# Designing a nanobody against UPF0235 protein EPO00_11490

The target is UPF0235 protein EPO00_11490, from Chloroflexota: MSRPDDRARIPVRVTPRAGRDGIDGVVDGHLRVRVAVAPIDGAANAAVERLIGEALGIPPSSVATIRGARSRSKVIVIIGISPATITARWPGLVV

The starting nanobody, numbered sequentially along its chain: EVQLVESGGGVVQPGGSLRLSCAASGFTFDNILMYWYRQAAGIERELIASILNPDKIYYVDSVKGRFTISRDNSENTMYLQMNSLRAEDTGLYYCAAVDVLEFVRDSRGQDYWGQGTLVTVSS

Folding the sequences together gives this model.
Amino acid sequence: MSRPDDRARIPVRVTPRAGRDGIDGVVDGHLRVRVAVAPIDGAANAAVERLIGEALGIPPSSVATIRGARSRSKVIVIIGISPATITARWPGLVV
Amino acid sequence: EVQLVESGGGVVQPGGSLRLSCAASGFTFDNILMYWYRQAAGIERELIASILNPDKIYYVDSVKGRFTISRDNSENTMYLQMNSLRAEDTGLYYCAAVDVLEFVRDSRGQDYWGQGTLVTVSS
Repeated sequence: MSRPDDRARIPVRVTPRAGRDGIDGVVDGHLRVRVAVAPIDGAANAAVERLIGEALGIPPSSVATIRGARSRSKVIVIIGISPATITARWPGLVV
Repeated sequence: EVQLVESGGGVVQPGGSLRLSCAASGFTFDNILMYWYRQAAGIERELIASILNPDKIYYVDSVKGRFTISRDNSENTMYLQMNSLRAEDTGLYYCAAVDVLEFVRDSRGQDYWGQGTLVTVSS
């Protein structure tokens, strides 16, 4: 079984209502992301997608929340990026 | 049974346009990531565009501004509008798809592929 190199998934844990948006690195195999907004609507998902896109130098339209849209525990798909690129950028992330 | 069928390929002059279609069946379409790949002679297939929904679209840099991917879920069809075609765009164009929810749950998620449609850009 092979995995395409043209997409990657990222497990994310969100800290809502933080003072500033940001990415805090990897904890327990998950990317820790702080957002200033409430975690329960599209604004939080858009903020996570933007932050990841900025960190990778890709547009947010290539970054999609596919699981956990109303949860602090989210799964993100990144289009056009290999899993190897993700693990090089964030070592310890379970992709 | 999942099936993907491409159409719309042909011969065009440089600067011309073509619209490719990919008819899909056997999916629950709310969660399908769909792709266009192309393969020029002697080169591995390359991803050129993909779409999950109208707000989540990817293009490789070489086609940005010239190609537009779209989908019509009521007809279960993805499209690739190709404008300002160049000789370098010649190749076999493939449609592919994956159910992202099944893929997310199970890392062994399966990609599905069409048979390809040929695009030739020549004077």

All structures and binding outcomes here are computed predictions, not laboratory measurements.

## 1. L101Y

What's the likely effect of L101Y, in the binder's CDR3 loop? Likely no real change. Neither leucine nor tyrosine makes a steady contact with the target here, so the starting design remains the current lead.

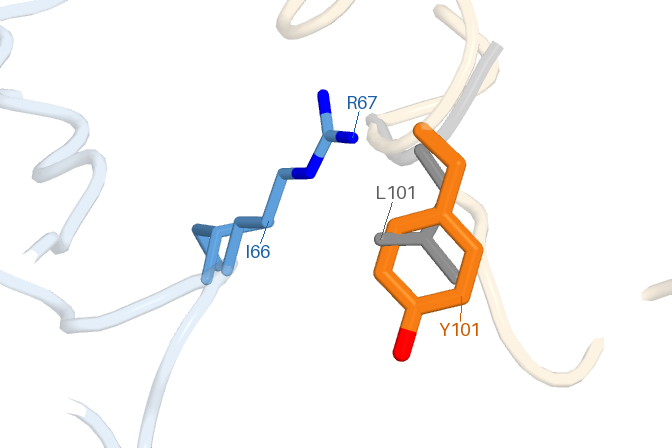
L101Y near target Ile66 and Arg67, with the old side chain gray, the new one orange and target residues blue. Here and below, any dashes link polar atoms that lie close in one sampled model; a bond that most other predictions lack is treated as absent in the text.

## 2. Y35R and S50G

Does the nanobody bind better or worse after Y35R in CDR1 and S50G in CDR2? It is predicted to bind far worse. Binder Tyr35 hydrogen-bonds to and lies against target Arg7, while binder Ser50 only grazes target Ile79. The variant cannot be placed reliably on the target. Repulsion between the arginines is plausible, but the two changes cannot be separated.

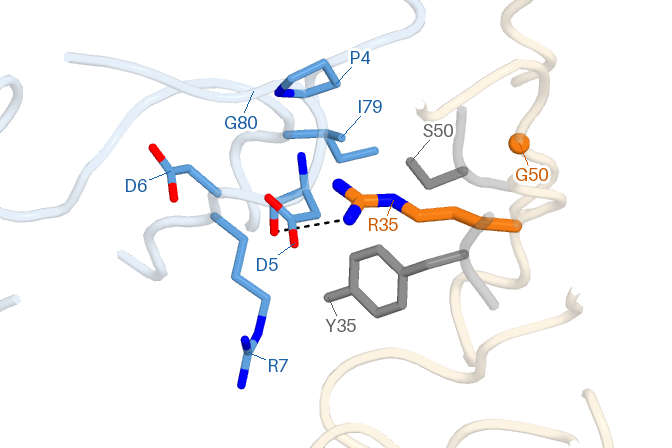
Y35R and S50G with target residues including Asp6, Arg7 and Ile79.

## 3. F103L

Would F103L, in CDR3, help or hurt the interaction? It is predicted to help. Phenylalanine rests against target Arg7 and Arg9. Leucine keeps the Arg7 contact and hydrogen-bonds to Arg9 through its backbone, perhaps because a smaller side chain lets the loop settle closer. This variant becomes the current lead.

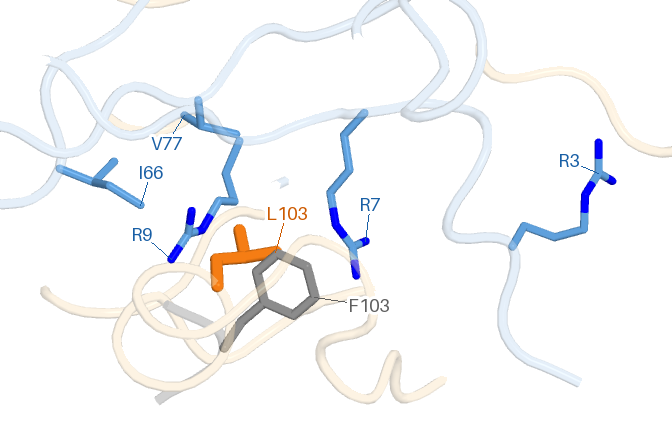
F103L with target residues including Arg7, Arg9, Ile66 and Val77.

## 4. G109A

Is G109A, in CDR3, deleterious or advantageous? The prediction is advantageous, and the change is kept. Both residues make a backbone hydrogen bond to target Arg7, but binder Leu103 now also meets the hydrophobic Ile66 and Val77 on the target's strands. Alanine is less flexible than glycine and may steady the loop in that arrangement.

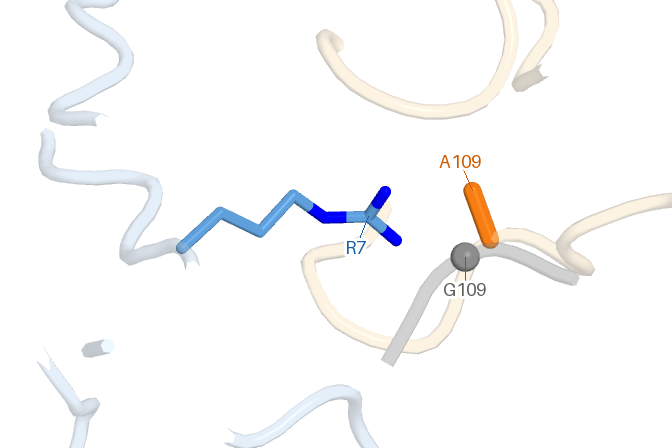
G109A beside target Arg7.

## 5. D55R

What is D55R, in CDR2, likely to do to binding? Likely very little. Aspartate and arginine both just brush target Ser61, so the reversed charge seems to have no close partner. The current lead stands.

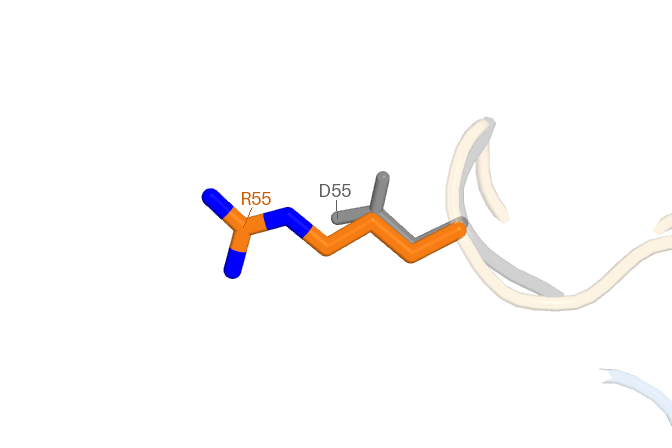
D55R, with no target residue close enough to draw.

## 6. D55R and V104I

How does a variant with both D55R and V104I compare with the current lead? It is predicted to bind about the same, and neither change is kept. Binder position 55 still only skims target Ser61. In CDR3, isoleucine repeats what valine does, touching target Ile66 and Arg67 while its backbone hydrogen-bonds to target Arg9.

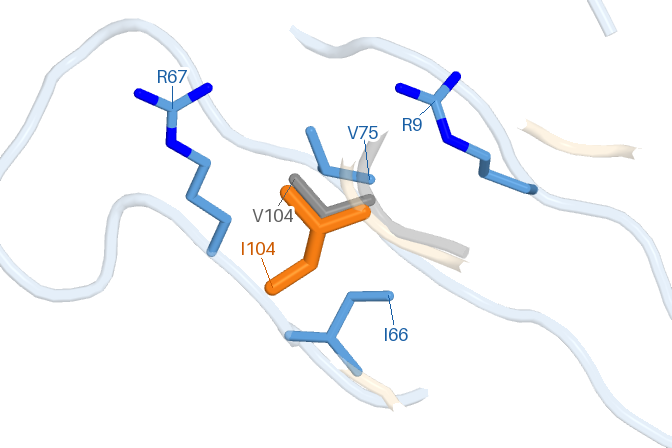
V104I with target Arg9, Ile66, Arg67 and Val75.

## 7. K56R

Would K56R, in CDR2, help or hurt? It is predicted to hurt badly, so Lys56 stays. The lysine forms a salt bridge with target Glu49, hydrogen-bonds to the backbone of target Pro60 and Val63, and nestles against Ser61, Val63 and Ala64. Arginine keeps the salt bridge but loses the Pro60 bond and the packing against Val63. Its broad, flat tip probably fits poorly where lysine's compact amine reaches several oxygens at once.

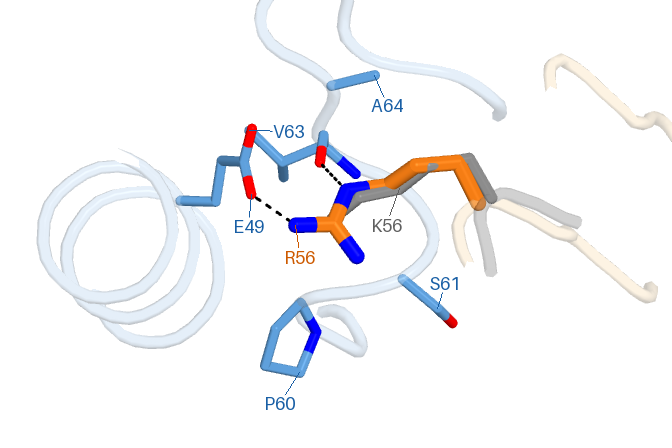
K56R with target Glu49, Pro60, Ser61, Val63 and Ala64.

## 8. S50R and V100A

Are S50R in CDR2 and V100A in CDR3 together deleterious or advantageous? They are predicted to be strongly deleterious and are dropped. Binder Arg50 gains a hydrogen bond to target Ser62 and closer contact with Ile79, but binder Ala100 scarcely reaches target Ile66, on which valine rests.

Binder Val104 and Ser107 gain contacts, while Tyr35 loses its hydrogen bond to target Arg7. Target Asp6 also loses its hydrogen bond with binder Tyr37 and its packing with binder Leu47. Either change could be responsible.

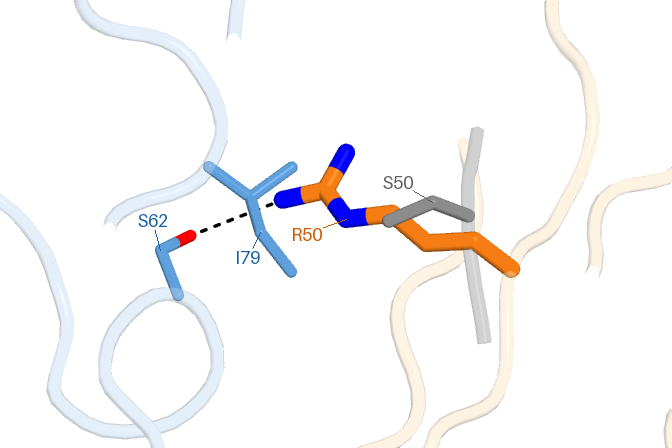
S50R with target Ser62 and Ile79.

## 9. V98T and V104I

What's the likely effect of V98T with V104I, both in CDR3? Likely a gain in binding, and both join the current lead. Threonine is about valine's size, but its hydroxyl turns simple packing against target Arg7 into a hydrogen bond. Binder Ile104 keeps valine's contacts.

Target Arg7 also gains packing with binder Tyr35 and a hydrogen bond with Tyr37, while giving up contacts with binder Leu103 and Ala109. Since V104I is neutral alongside D55R, threonine is the likelier contributor, though it is not tested alone.

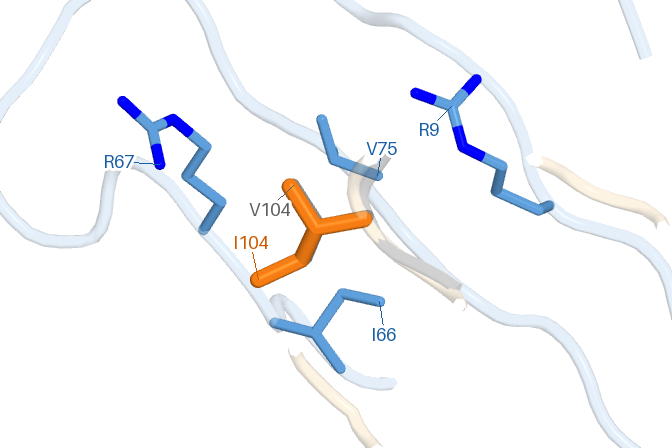
V104I with target Arg9, Ile66, Arg67 and Val75.

## 10. S107Y

Does the nanobody bind better or worse after S107Y in CDR3? It is expected to bind worse, so serine stays. Serine touches target Arg9 and hydrogen-bonds to the backbone of target Val95. Tyrosine spreads across target Pro4, Arg9, Pro83 and Val95 and adds a backbone hydrogen bond to Arg7, but forfeits the Val95 bond. Binder Tyr35 and Tyr37 also lose their newly gained Arg7 contacts. The wider packing apparently does not compensate.

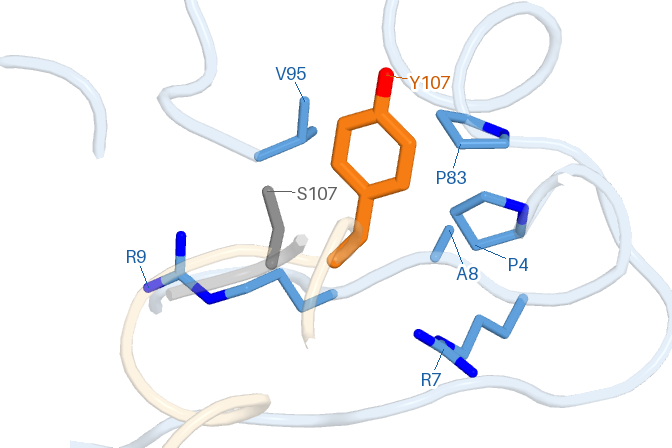
S107Y with target residues including Pro4, Arg9, Pro83 and Val95.

## 11. R108Y

Would R108Y, in CDR3, help or hurt? Neither, really, according to the prediction. Arginine lies against target Arg3, and tyrosine also reaches target Pro4 and Pro83. That gain may be offset as binder Tyr37 loses its bond to target Arg7 and binder Ser107 leaves target Arg9. The current lead is unchanged.

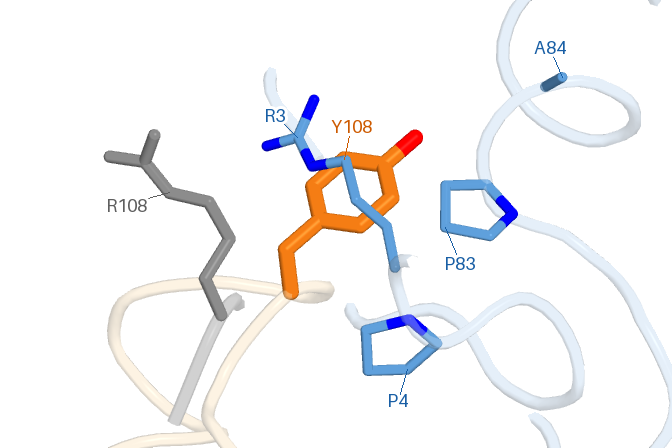
R108Y with target Arg3, Pro4, Pro83 and Ala84.

## 12. Y35D and I104Y

Is pairing Y35D in CDR1 with I104Y in CDR3 deleterious or advantageous? The prediction is deleterious, and neither is kept. Binder Asp35 replaces tyrosine's hydrogen bond and packing at target Arg7 with a salt bridge, but binder Asp111 loses its own bridge to that arginine. Binder Tyr104 trades target Ile66 for Val75, and binder Leu103 also leaves Ile66. Competition for Arg7 and poorer cover of Ile66 are both possible causes.

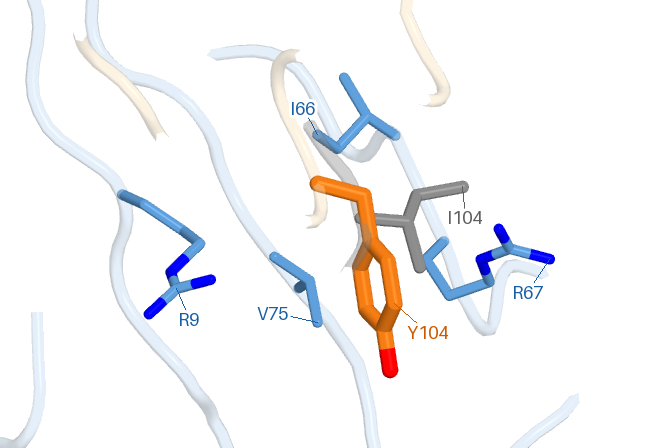
I104Y with target Arg9, Ile66, Arg67 and Val75.

## 13. S107I

What's the likely effect of S107I? Likely a loss in binding, so it is set aside. Isoleucine lies along target Arg7, Ala8 and Arg9 and bonds to Arg7 through its backbone, but has no hydroxyl for target Val95. Both replacements of binder Ser107 lose that hydrogen bond, suggesting that a small polar side chain suits this spot.

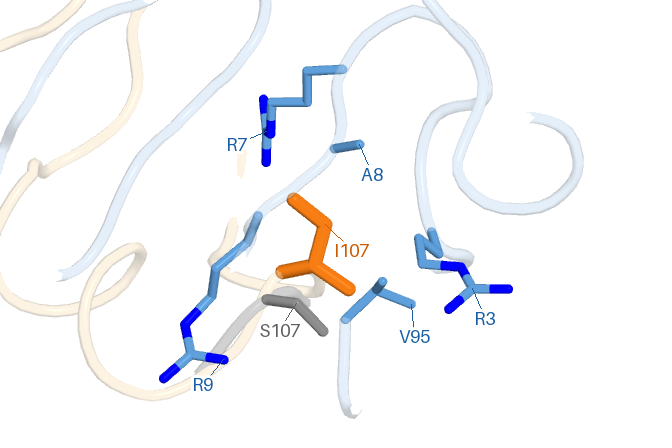
S107I with target residues including Arg7, Ala8, Arg9 and Val95.

## 14. D55L

Does the nanobody bind better or worse after D55L in CDR2? It is predicted to bind about the same. Leucine, like aspartate, hardly reaches target Ser61 and seems to find no hydrophobic surface to cover. Aspartate stays.

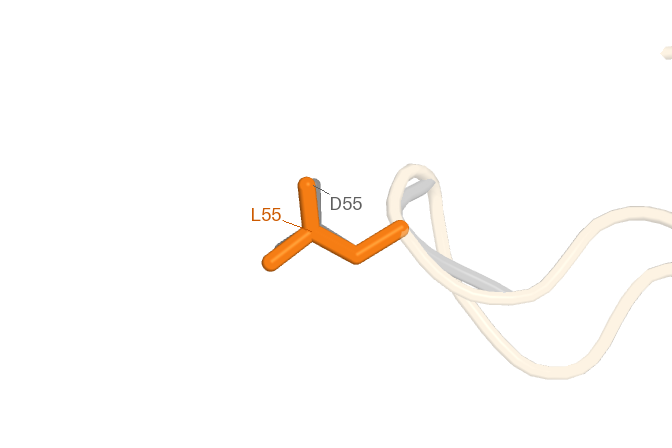
D55L, with no target residue near enough to show.

## 15. R108D

Would R108D, in CDR3, help or hurt? It is expected to do neither and is not kept. Aspartate turns packing against target Arg3 into a salt bridge. However, binder Tyr35 and Tyr37 each lose a contact with target Arg7, and binder Ser107 loses one with target Arg9. These losses may cancel the new bridge and a regained contact between binder Leu103 and target Arg7.

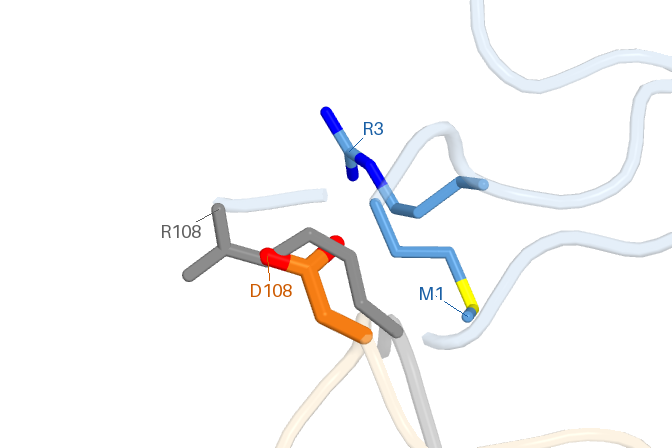
R108D with target Met1 and Arg3.

## 16. D55Y

Is D55Y deleterious or advantageous? It is predicted to be neutral, leaving the current lead in place. Tyrosine makes the same glancing contact with target Ser61 as aspartate, arginine and leucine, which suggests that this CDR2 position lies at the fringe of the interface.

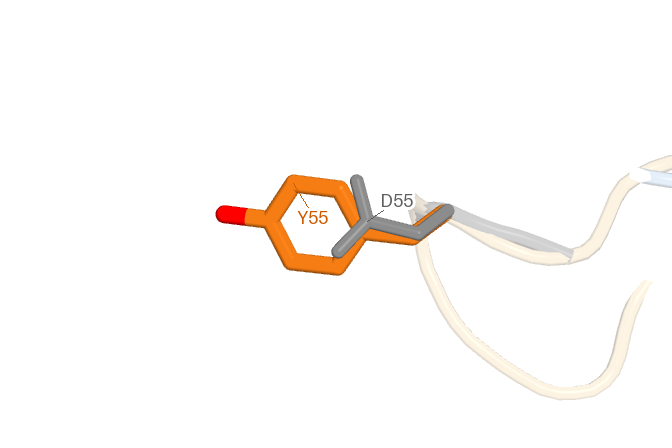
D55Y, with no target residue close enough to appear.

## 17. T98Y

What is T98Y, in CDR3, likely to do? Likely cause a large loss in binding, so threonine stays. Threonine hydrogen-bonds to target Arg7, whereas tyrosine hardly meets it, and binder Ser107 loses its packing against target Arg9. Both side chains carry a hydroxyl, but the long, rigid tyrosine probably holds it in an unhelpful place.

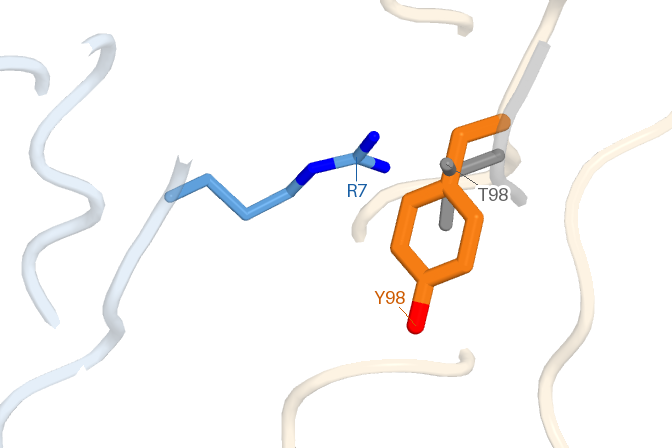
T98Y beside target Arg7.

## 18. V100D

Does the nanobody bind better or worse after V100D in CDR3? It is predicted to bind far worse, and valine stays. Aspartate still touches target Ile66, but the binder shifts, and its Leu103 loses both the backbone bond to target Arg9 and the packing against target Ile66 and Val77. Placing a charge against this hydrophobic patch is probably costly.

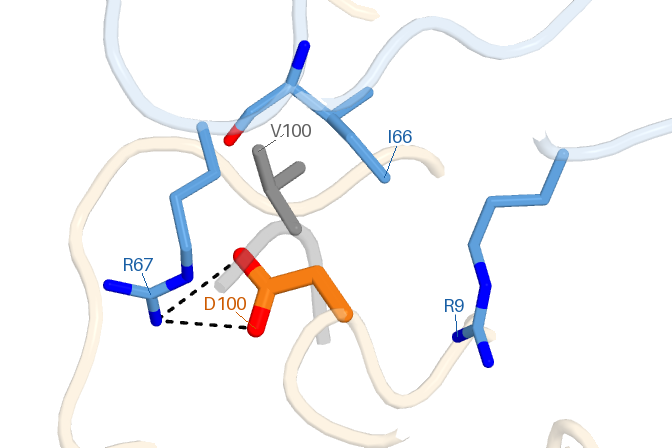
V100D with target Arg9, Ile66 and Arg67, the old binder laid onto the new pose.

## What this target wants from a binder

The best design carries V98T, F103L, V104I and G109A and is predicted to bind far better than the starting nanobody: EVQLVESGGGVVQPGGSLRLSCAASGFTFDNILMYWYRQAAGIERELIASILNPDKIYYVDSVKGRFTISRDNSENTMYLQMNSLRAEDTGLYYCAATDVLELIRDSRAQDYWGQGTLVTVSS

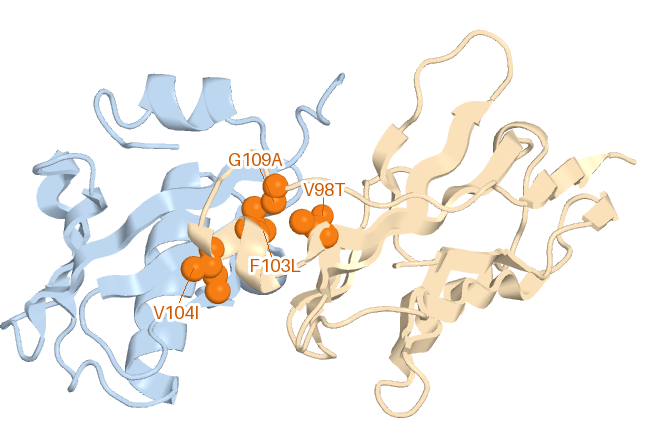
The final complex, with the target pale blue, the binder pale orange and side chains that differ from the start as orange spheres.

The predictions favor surrounding target Arg7 with polar partners: binder Tyr35, Tyr37 and a small Thr98 for hydrogen bonds, and Asp111 for a salt bridge. Beside them, framework residues Tyr37 and Leu47 hold target Asp6. Around target Ile66, they favor aliphatic side chains at binder positions 100, 103 and 104, with the backbones of the last two bonding to target Arg9. Alanine at binder position 109 may steady this loop, and serine at 107 ties it to target Val95.

In CDR2, the predictions favor Lys56 for its fit between target Glu49 and the backbone of Pro60 and Val63. Nearby, binder Ile57 bonds through its backbone to target Ser61, and binder Tyr58 covers target Ile79 and Gly80. Binder positions 55, 101 and 108 tolerate the replacements tried.

The predictions argue against arginine at binder position 56, a large ring at 98, a negative charge at 100 and bulky side chains at 107. Replacing binder Tyr35 also looks risky, though that evidence comes only from paired changes.